# Shaping a minibinder for a CGNR zinc finger protein

The surface this binder covers is a largely helical stretch, rich in arginine and lysine, with exposed hydrophobic side chains and neighbouring tryptophan-bearing loops. It belongs to a CGNR zinc finger domain-containing protein from Sporolactobacillaceae.

Target sequence: MDLLWTDFLNSVWRDWRGTGKPPEDRLGQRDWQTRFLNKWELQAPVPAGPDELKALVRLRTFLQQLTEKLAAGEQIDQADVDGLNAFLKQTPVIRTIIKGENGKGWRLKSVAAQQGWAQVMDAVVTSFIQTAIEGNPERIKICENKDCLWVFYDNTRNRSKRYCDDKTCGNLIKVRKFRERQKTE

Starting binder, 71 residues forming two helices joined by a loop: QPSERERYYEEMLERFEELEYEFEEALEYMREYRGGGYGYEDYQEYEEEEEELKAELYEVMEELERYRYEQ

A model of the two together, with the target as the first chain:
């Protein structure tokens, strides 16, 4: 299952098919940023400026460390919460009344006080908190394809998913295992 | 001289290798276009190609396994 924060962390392309290519950090690339923003219906100036990119890299590094702890079965501690709160403090929100989801009625919504990449970072951190802190952190996993290592959220009933995407890494590994059996016989 | 059975098996192995290569190429394109960014229309085409290649690939895999177990 794709989530805003897992897509953000998966901004490093890896040679997931094992062809020998080095990893590529795509976070600062215009094409990646545009696709990411469009997918999640976010708006920010593309490309991110140097200071904005530095902040995005810091956030990615911090969330990646927390994700690795959670995927290993460890629990969030006070230092982790303090780090999350530090990012939240950088992206203050204001409360506003907007139209309801059906275009009828009204509802209260918190929106970022700042625009652009600050708003994006707020959305990413909020998405992480909703699933990893308030939700089910046991569903946070790292792809078992050693060449991929993408982070994913396992929304299956029995939490049995091993690969970030059954259609890509799952099928790749299945077919490669069949090929290996053919060669050994 | 290989028998007709052996020749059929060799042909299926060659077909498997061809399909595997094409399938992995389709998977690469799907991963690049995943999520509706640039070329979302292309993603749907690659997804259809992936399903077709997968169906053919699995059929050949079943044939190869059938051949092995009949021995």
């Amino acid at each position: 299952m794709d989530l805003l924060w897992t897509d953000f962390l998966n901004s490093v392309w890896r040679d997931w098919r094992g062809t020998g290519k080095p990893p590529e950090d795509r976070l600062g690339q215009r094409d990646w940023q545009t696709r990411f923003l469009n997918k999640w219906e976010l708006q920010a100036p593309v490309p991110a400026g140097p200071d904005e990119l530095k902040a995005l890299v810091r956030l990615r590094t911090f969330l990646q460390q927390l994700t690795e702890k959670l995927a290993a079965g460890e629990q969030i501690d006070q230092a982790d919460v303090d780090g999350l709160n530090a990012f939240l403090k950088q992206t203050p929100v204001i409360r506003t009344i907007i139209k309801g989801e059906n275009g009828k009625g009204w509802r209260l919504k918190s929106v970022a006080a700042q625009q652009g990449w600050a708003q994006v970072m707020d959305a990413v951190v909020t998405s992480f908190i909703q699933t990893a802190i308030e939700g089910n952190p046991e569903r946070i996993k790292i792809c078992e394809n050693k060449d991929c290592l993408w982070v994913f959220y396992d929304n299956t009933r029995n939490r049995s998913k091993r690969y970030c995407d059954d259609k890509t890494c799952g099928n790749l590994i299945k077919v490669r295992k069949f090929r290996e059996r053919q060669k050994t016989e | 001289q290989p028998s007709e059975r052996e020749r059929y098996y060799e042909e299926m192995l060659e077909r498997f290798e061809e399909l595997e290569y094409e399938f992995e190429e389709a998977l690469e394109y799907m991963r690049e276009y995943r999520g509706g960014g640039y070329g979302y229309e292309d993603y749907q085409e690659y997804e259809e190609e992936e399903e077709e290649l997968k169906a053919e690939l699995y059929e050949v895999m079943e044939e190869l396994e059938r051949y092995r177990y009949e021995q």

All structures and binding effects here are computed estimates that only experiments could confirm. Each round makes substitutions in the reference, the best binder so far.

## Round 1: p.Glu24Ala, p.Arg31Val, p.Glu65Ala

How do these substitutions affect the favourability of binding? It is predicted to fall sharply. Binder Glu24 normally pairs with target Arg17 and Arg176, binder Arg31 lies against target Trp16 and Trp150, and binder Glu65 pairs with target Arg181. The shorter, uncharged replacements yield no reliable pose, and their individual effects cannot be separated.

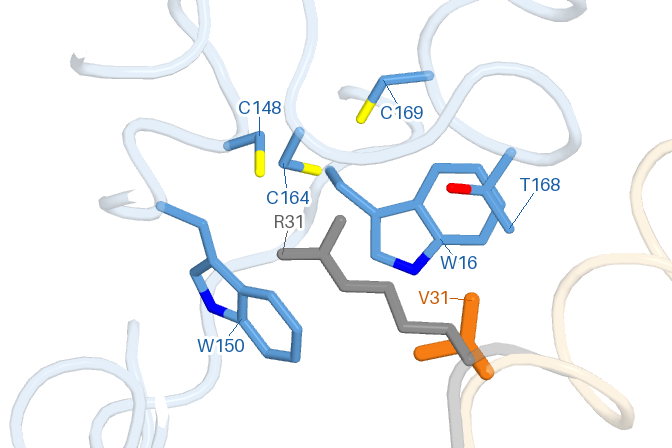
Binder p.Arg31Val near target Trp16 and Trp150, with the old side chain gray, the new one orange and target residues blue. Here and below, any dashes link polar atoms that lie close in one sampled model; some don't hold up in repeat predictions, and the text doesn't count them.

## Round 2: p.Leu27Asn, p.Met61Leu, p.Arg68Lys

Where does this variant rank for binding? Far below the reference, by prediction. Binder Leu27 nestles among target Trp16, Thr168 and Leu172, while binder Met61 meets target Phe178 and binder Arg68 pairs with target Glu185. The variant cannot be placed confidently. Polar asparagine in a greasy site is one plausible cause.

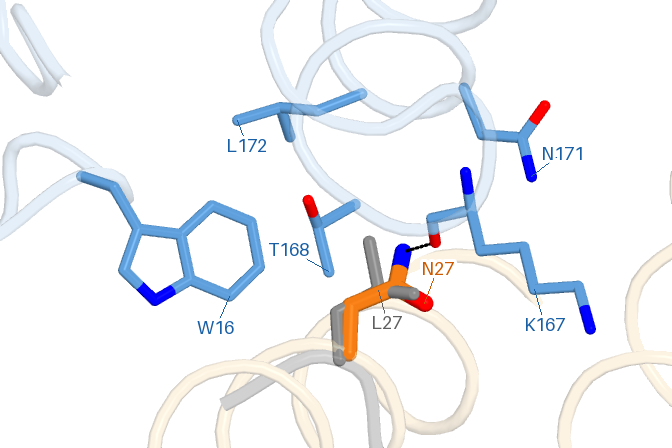
Binder p.Leu27Asn near target Trp16, Thr168 and Leu172.

## Round 3: p.Gly37Tyr

Is p.Gly37Tyr affinity-enhancing, affinity-reducing or neutral? Neutral, as modelled. The binder's loop glycine only grazes target Arg35, and tyrosine finds no lasting partner, so the added ring apparently contributes little.

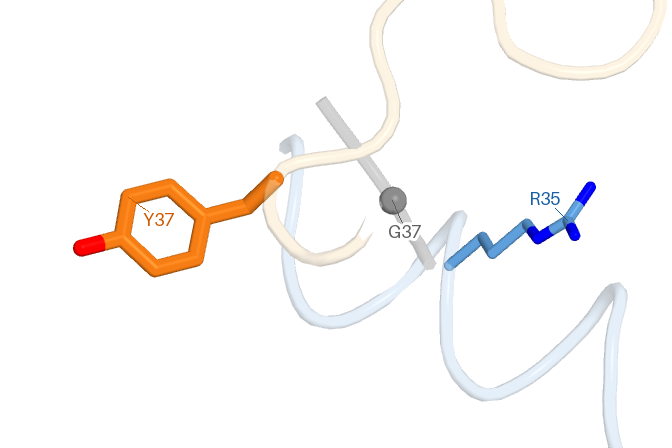
Binder p.Gly37Tyr near target Arg35.

## Round 4: p.Glu24Leu, p.Arg31Glu, p.Glu47Gln

With these swapped in, does the binder hold on differently? Yes, its predicted hold is much weaker. Binder Leu24 gives up the salt bridges to target Arg17 and Arg176, and binder Gln47 the one to target Lys167. Binder Glu31 leaves target Trp16 and Trp150 for target Trp13 and Arg17. These new contacts apparently cannot offset the combined losses.

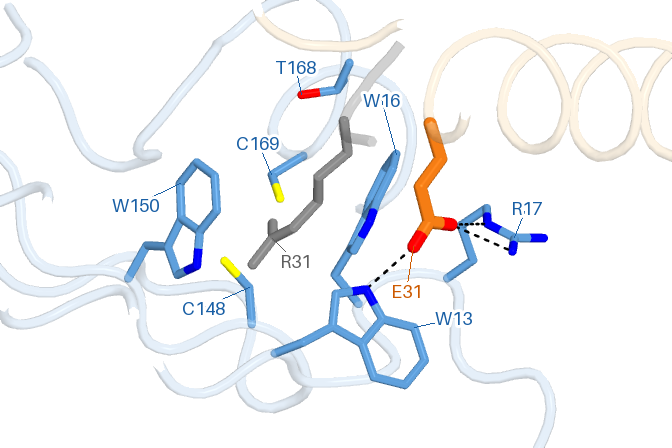
Binder p.Arg31Glu near target Trp13, Trp16, Arg17 and Trp150.

## Round 5: p.Arg31Ile

After p.Arg31Ile, how well does the binder bind? Far less well, the prediction says. Isoleucine still touches target Trp16 but meets target Thr168 instead of Trp150. Nearby, binder Glu28 loses its hydrogen bond to target Trp16, and binder Glu25 its salt bridge to target Arg17.

This lone substitution suggests that the tryptophans suit arginine's reach and flat, positive tip, which can stack on aromatic rings. Valine and glutamate, tried earlier, also lack these features.

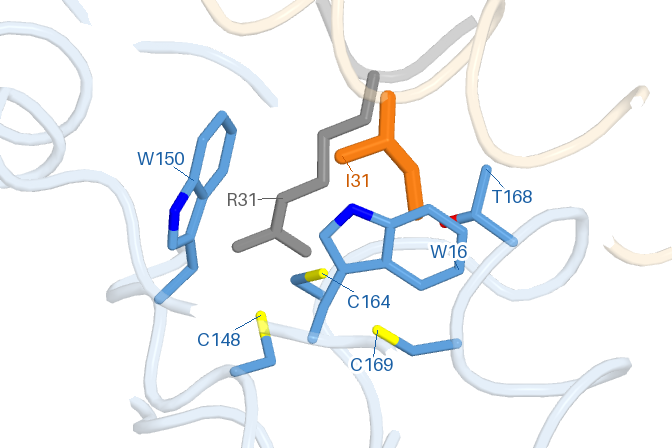
Binder p.Arg31Ile near target Trp16, Trp150 and Thr168.

## Round 6: p.Phe23Tyr, p.Glu24Trp, p.Glu50Asn

What do these substitutions do to the favourability of binding? It goes down in the model. Binder Phe23 rests on target Asn171 and Val175, whereas Tyr23 hydrogen-bonds to that asparagine, a bond binder position 50 now loses. Binder Trp24 spreads across target Arg17, Asn171, Leu172 and Val175 but cannot form salt bridges. Lost charge pairing may outweigh the broader contact, though no substitution is isolated.

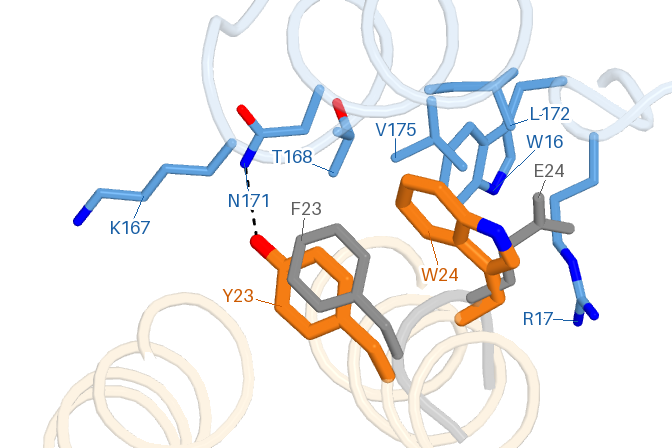
Binder p.Glu24Trp and p.Phe23Tyr near target Arg17, Asn171, Leu172 and Val175.

## Round 7: p.Glu17Asp

How should p.Glu17Asp rank for binding? Level with the reference, by prediction. Binder Glu17 has no stable partner, while aspartate pairs with target Arg179. Binder Glu20 already pairs with that arginine, which may explain why the new bridge adds little.

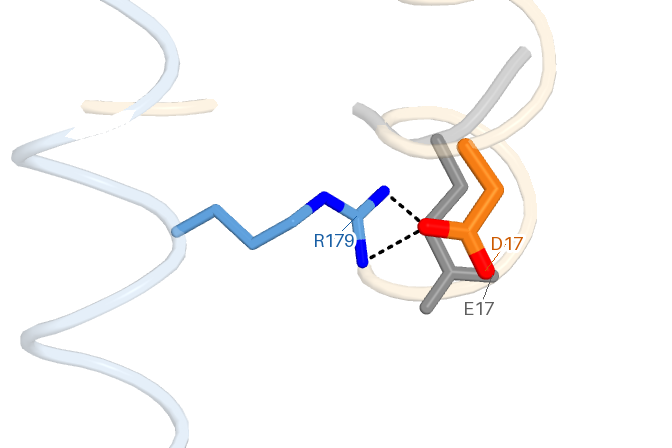
Binder p.Glu17Asp near target Arg179.

## Round 8: p.Leu13Trp

Does p.Leu13Trp enhance affinity, reduce it or leave it alone? It enhances predicted affinity. Leucine, in the binder's first helix, scarcely reaches target Gln182, while tryptophan lies against both target Arg179 and Gln182. Binder Glu17 also gains a salt bridge to target Arg179.

The broad ring probably covers surface that leucine leaves open, outweighing losses such as the hydrogen bond from binder Tyr9 to target Gln182. This variant becomes the reference.

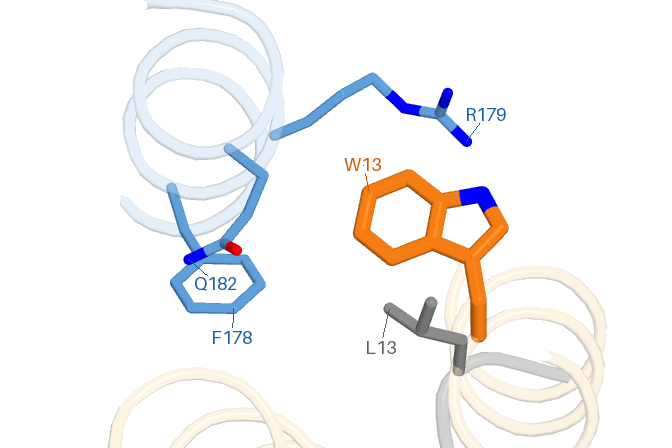
Binder p.Leu13Trp near target Phe178, Arg179 and Gln182.

## Round 9: p.Glu17Asp

With binder Trp13 in place, does p.Glu17Asp change the hold? Not really, as modelled. Both acids form a salt bridge with target Arg179, so the shorter chain appears interchangeable with the longer.

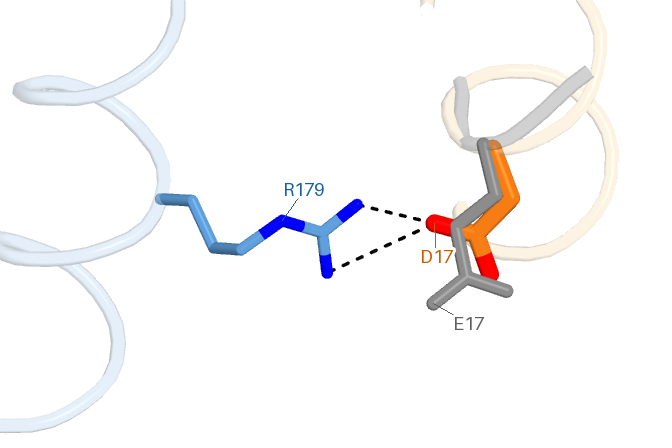
Binder p.Glu17Asp beside target Arg179.

## Round 10: p.Phe23Ile, p.Glu28Lys, p.Glu65Leu

How well does this variant bind? Predicted binding is far poorer than before. In the reference, binder Phe23 covers target Asn171 and Val175, binder Glu28 engages target Trp16 and Arg17, and binder Glu65 meets target Phe178 and Gln182. No dependable pose emerges for the variant. Lysine could repel target Arg17, but the other substitutions may also contribute.

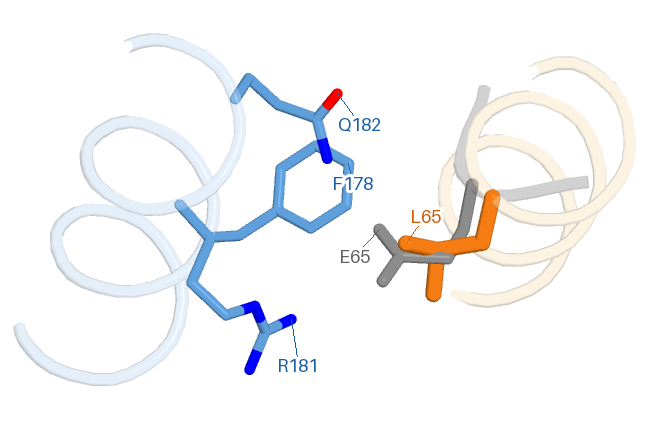
Binder p.Glu65Leu near target Phe178, Arg181 and Gln182.

## Round 11: p.Glu28Ile, p.Glu32Trp, p.Met61Gln

How does the favourability of binding respond to these substitutions? The computed value drops steeply. They remove the acids that pair with target Arg17 (binder Glu28) and target Arg26 and Arg35 (binder Glu32), and replace a hydrophobic partner of target Phe178 with a polar one. Any could matter, and the resulting pose is too uncertain to interpret.

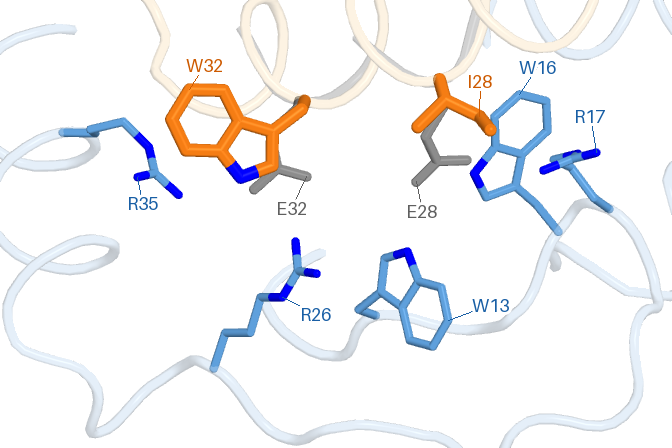
Binder p.Glu28Ile and p.Glu32Trp near target Trp16, Arg17, Arg26 and Arg35.

## Round 12: p.Glu17Tyr

Where does p.Glu17Tyr rank for binding? Its predicted rank is level with the reference. Tyrosine trades the salt bridge with target Arg179 for ring contact, while binder Trp13 loses touch with that arginine. Binder position 17 therefore seems not to need a charge.

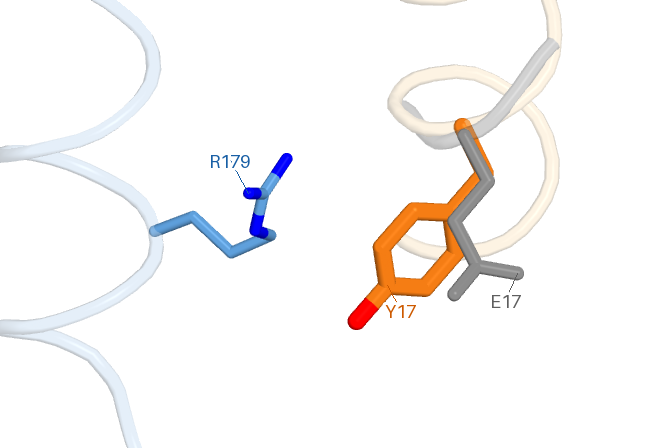
Binder p.Glu17Tyr beside target Arg179.

## Round 13: p.Leu27Met

Is p.Leu27Met affinity-enhancing, affinity-reducing or neutral? It is predicted to be neutral. Like leucine, methionine sits against target Trp16, Thr168 and Leu172, suggesting that either hydrophobic chain fills this site adequately.

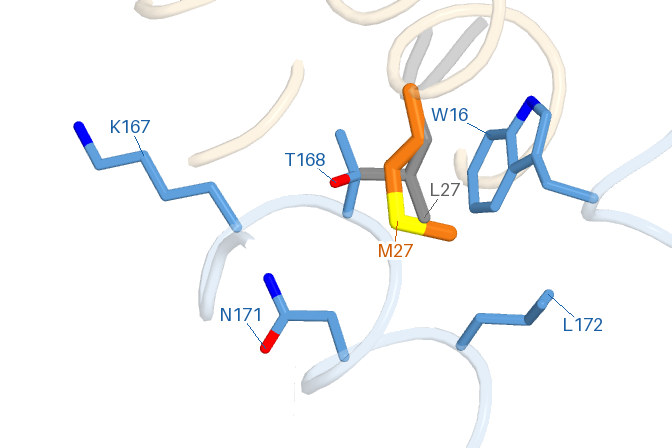
Binder p.Leu27Met near target Trp16, Thr168 and Leu172.

## Round 14: p.Leu27Met, p.Glu50Tyr, p.Leu64Ile

Does swapping these in alter the binder's hold? Yes, it holds on better in the model. In the binder's second helix, Tyr50 keeps glutamate's hydrogen bond to target Asn171, while also lying along target Lys167 and hydrogen-bonding to its backbone. Binder Met27 adds target Asn171 to leucine's contacts, and binder Ile64 stays against target Phe178.

Since p.Leu27Met alone is neutral, tyrosine is a plausible contributor, but its effect cannot be separated from the combination. All three substitutions pass into the new reference.

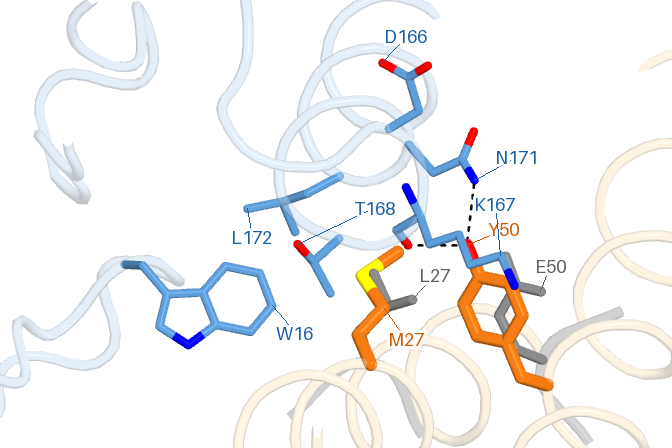
Binder p.Leu27Met and p.Glu50Tyr near target Trp16, Lys167, Asn171 and Leu172.

## Round 15: p.Glu48Ala

After p.Glu48Ala, how well does the binder bind? About as well as before, by prediction. Neither side chain makes lasting contact with the target, so this acid in the binder's second helix appears dispensable.

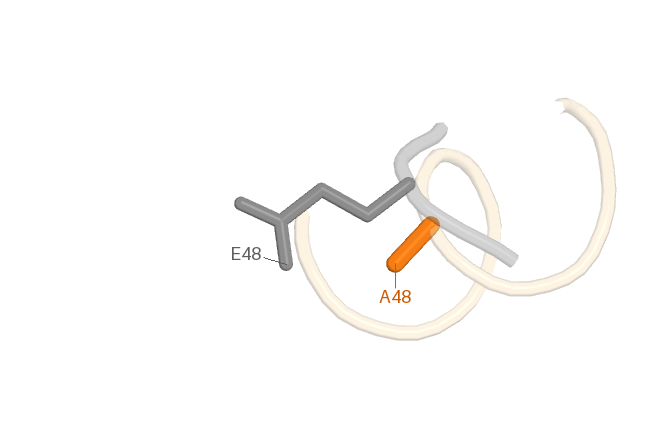
Binder p.Glu48Ala, with no target residue close enough to draw.

## Round 16: p.Met12Leu, p.Gly37Tyr, p.Glu51Asp

How is the favourability of binding affected here? It is essentially unchanged in the model. Binder Met12 has no steady target partner, and binder Gly37 and Glu51 merely brush target Asn38 and Lys167, respectively. None of the replacements engages the target consistently, so little seems gained or lost.

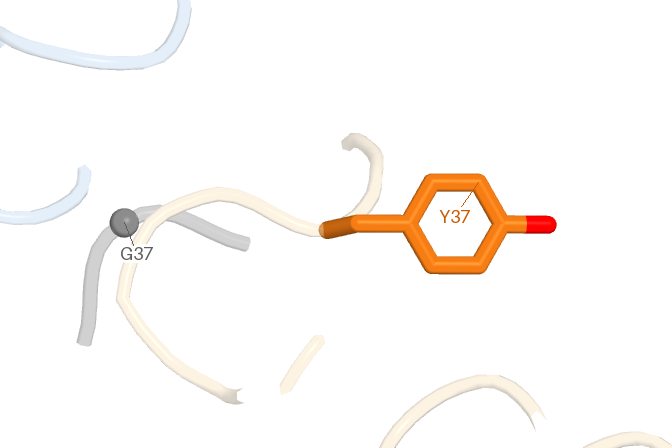
Binder p.Gly37Tyr, with the old binder laid onto the new pose and no target residue close enough to draw.

## The resulting binder

The best design comes from round 14 and carries p.Leu13Trp, p.Leu27Met, p.Glu50Tyr and p.Leu64Ile. It is predicted to bind better than the start, with a confidently modelled interface.

Final sequence: QPSERERYYEEMWERFEELEYEFEEAMEYMREYRGGGYGYEDYQEYEEEYEELKAELYEVMEEIERYRYEQ

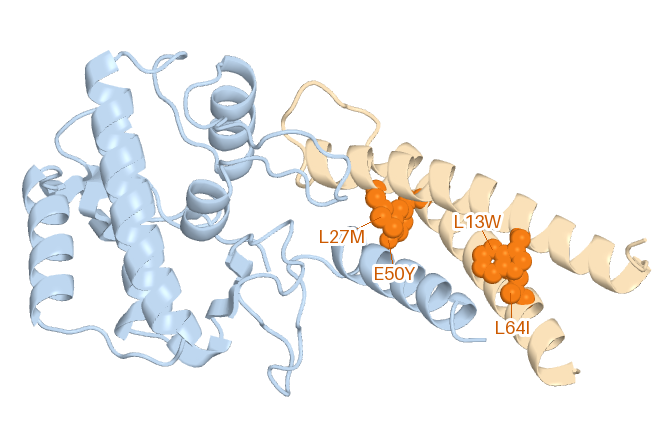
The whole final complex, with the target pale blue, the binder pale orange and side chains that differ from the start as orange spheres.

## What this target wants

The predictions favour a hydrophobic strip along the target's helical surface. Binder Phe16, Leu57, Met61 and Ile64 cover target Val175 and Phe178, and leucine or methionine at binder position 27 meets target Trp16 and Leu172. Tryptophan at binder position 13, beside target Phe178 and Gln182, is the best-supported gain. Tyrosine at binder position 50, against target Lys167 and Asn171, is favoured as part of a combination.

Around this strip, the models favour complementary charges. Binder glutamates 24 and 28 face target Arg17, while 20, 32, 47 and 65 face target Arg179, Arg26, Lys167 and Arg181, respectively. Binder Arg31 lies against target Trp16 and Trp150, and binder Arg34 pairs with target Asp2 and Asp165.

The clearest thing to avoid is replacing binder Arg31 with a short hydrophobic residue. Removing the acids at binder positions 24 and 28, or making 27 and 61 polar, also looks risky, though that evidence comes only from combined substitutions. Binder positions 12, 17, 37, 48 and 51 tolerate the changes tried, with no predicted gain.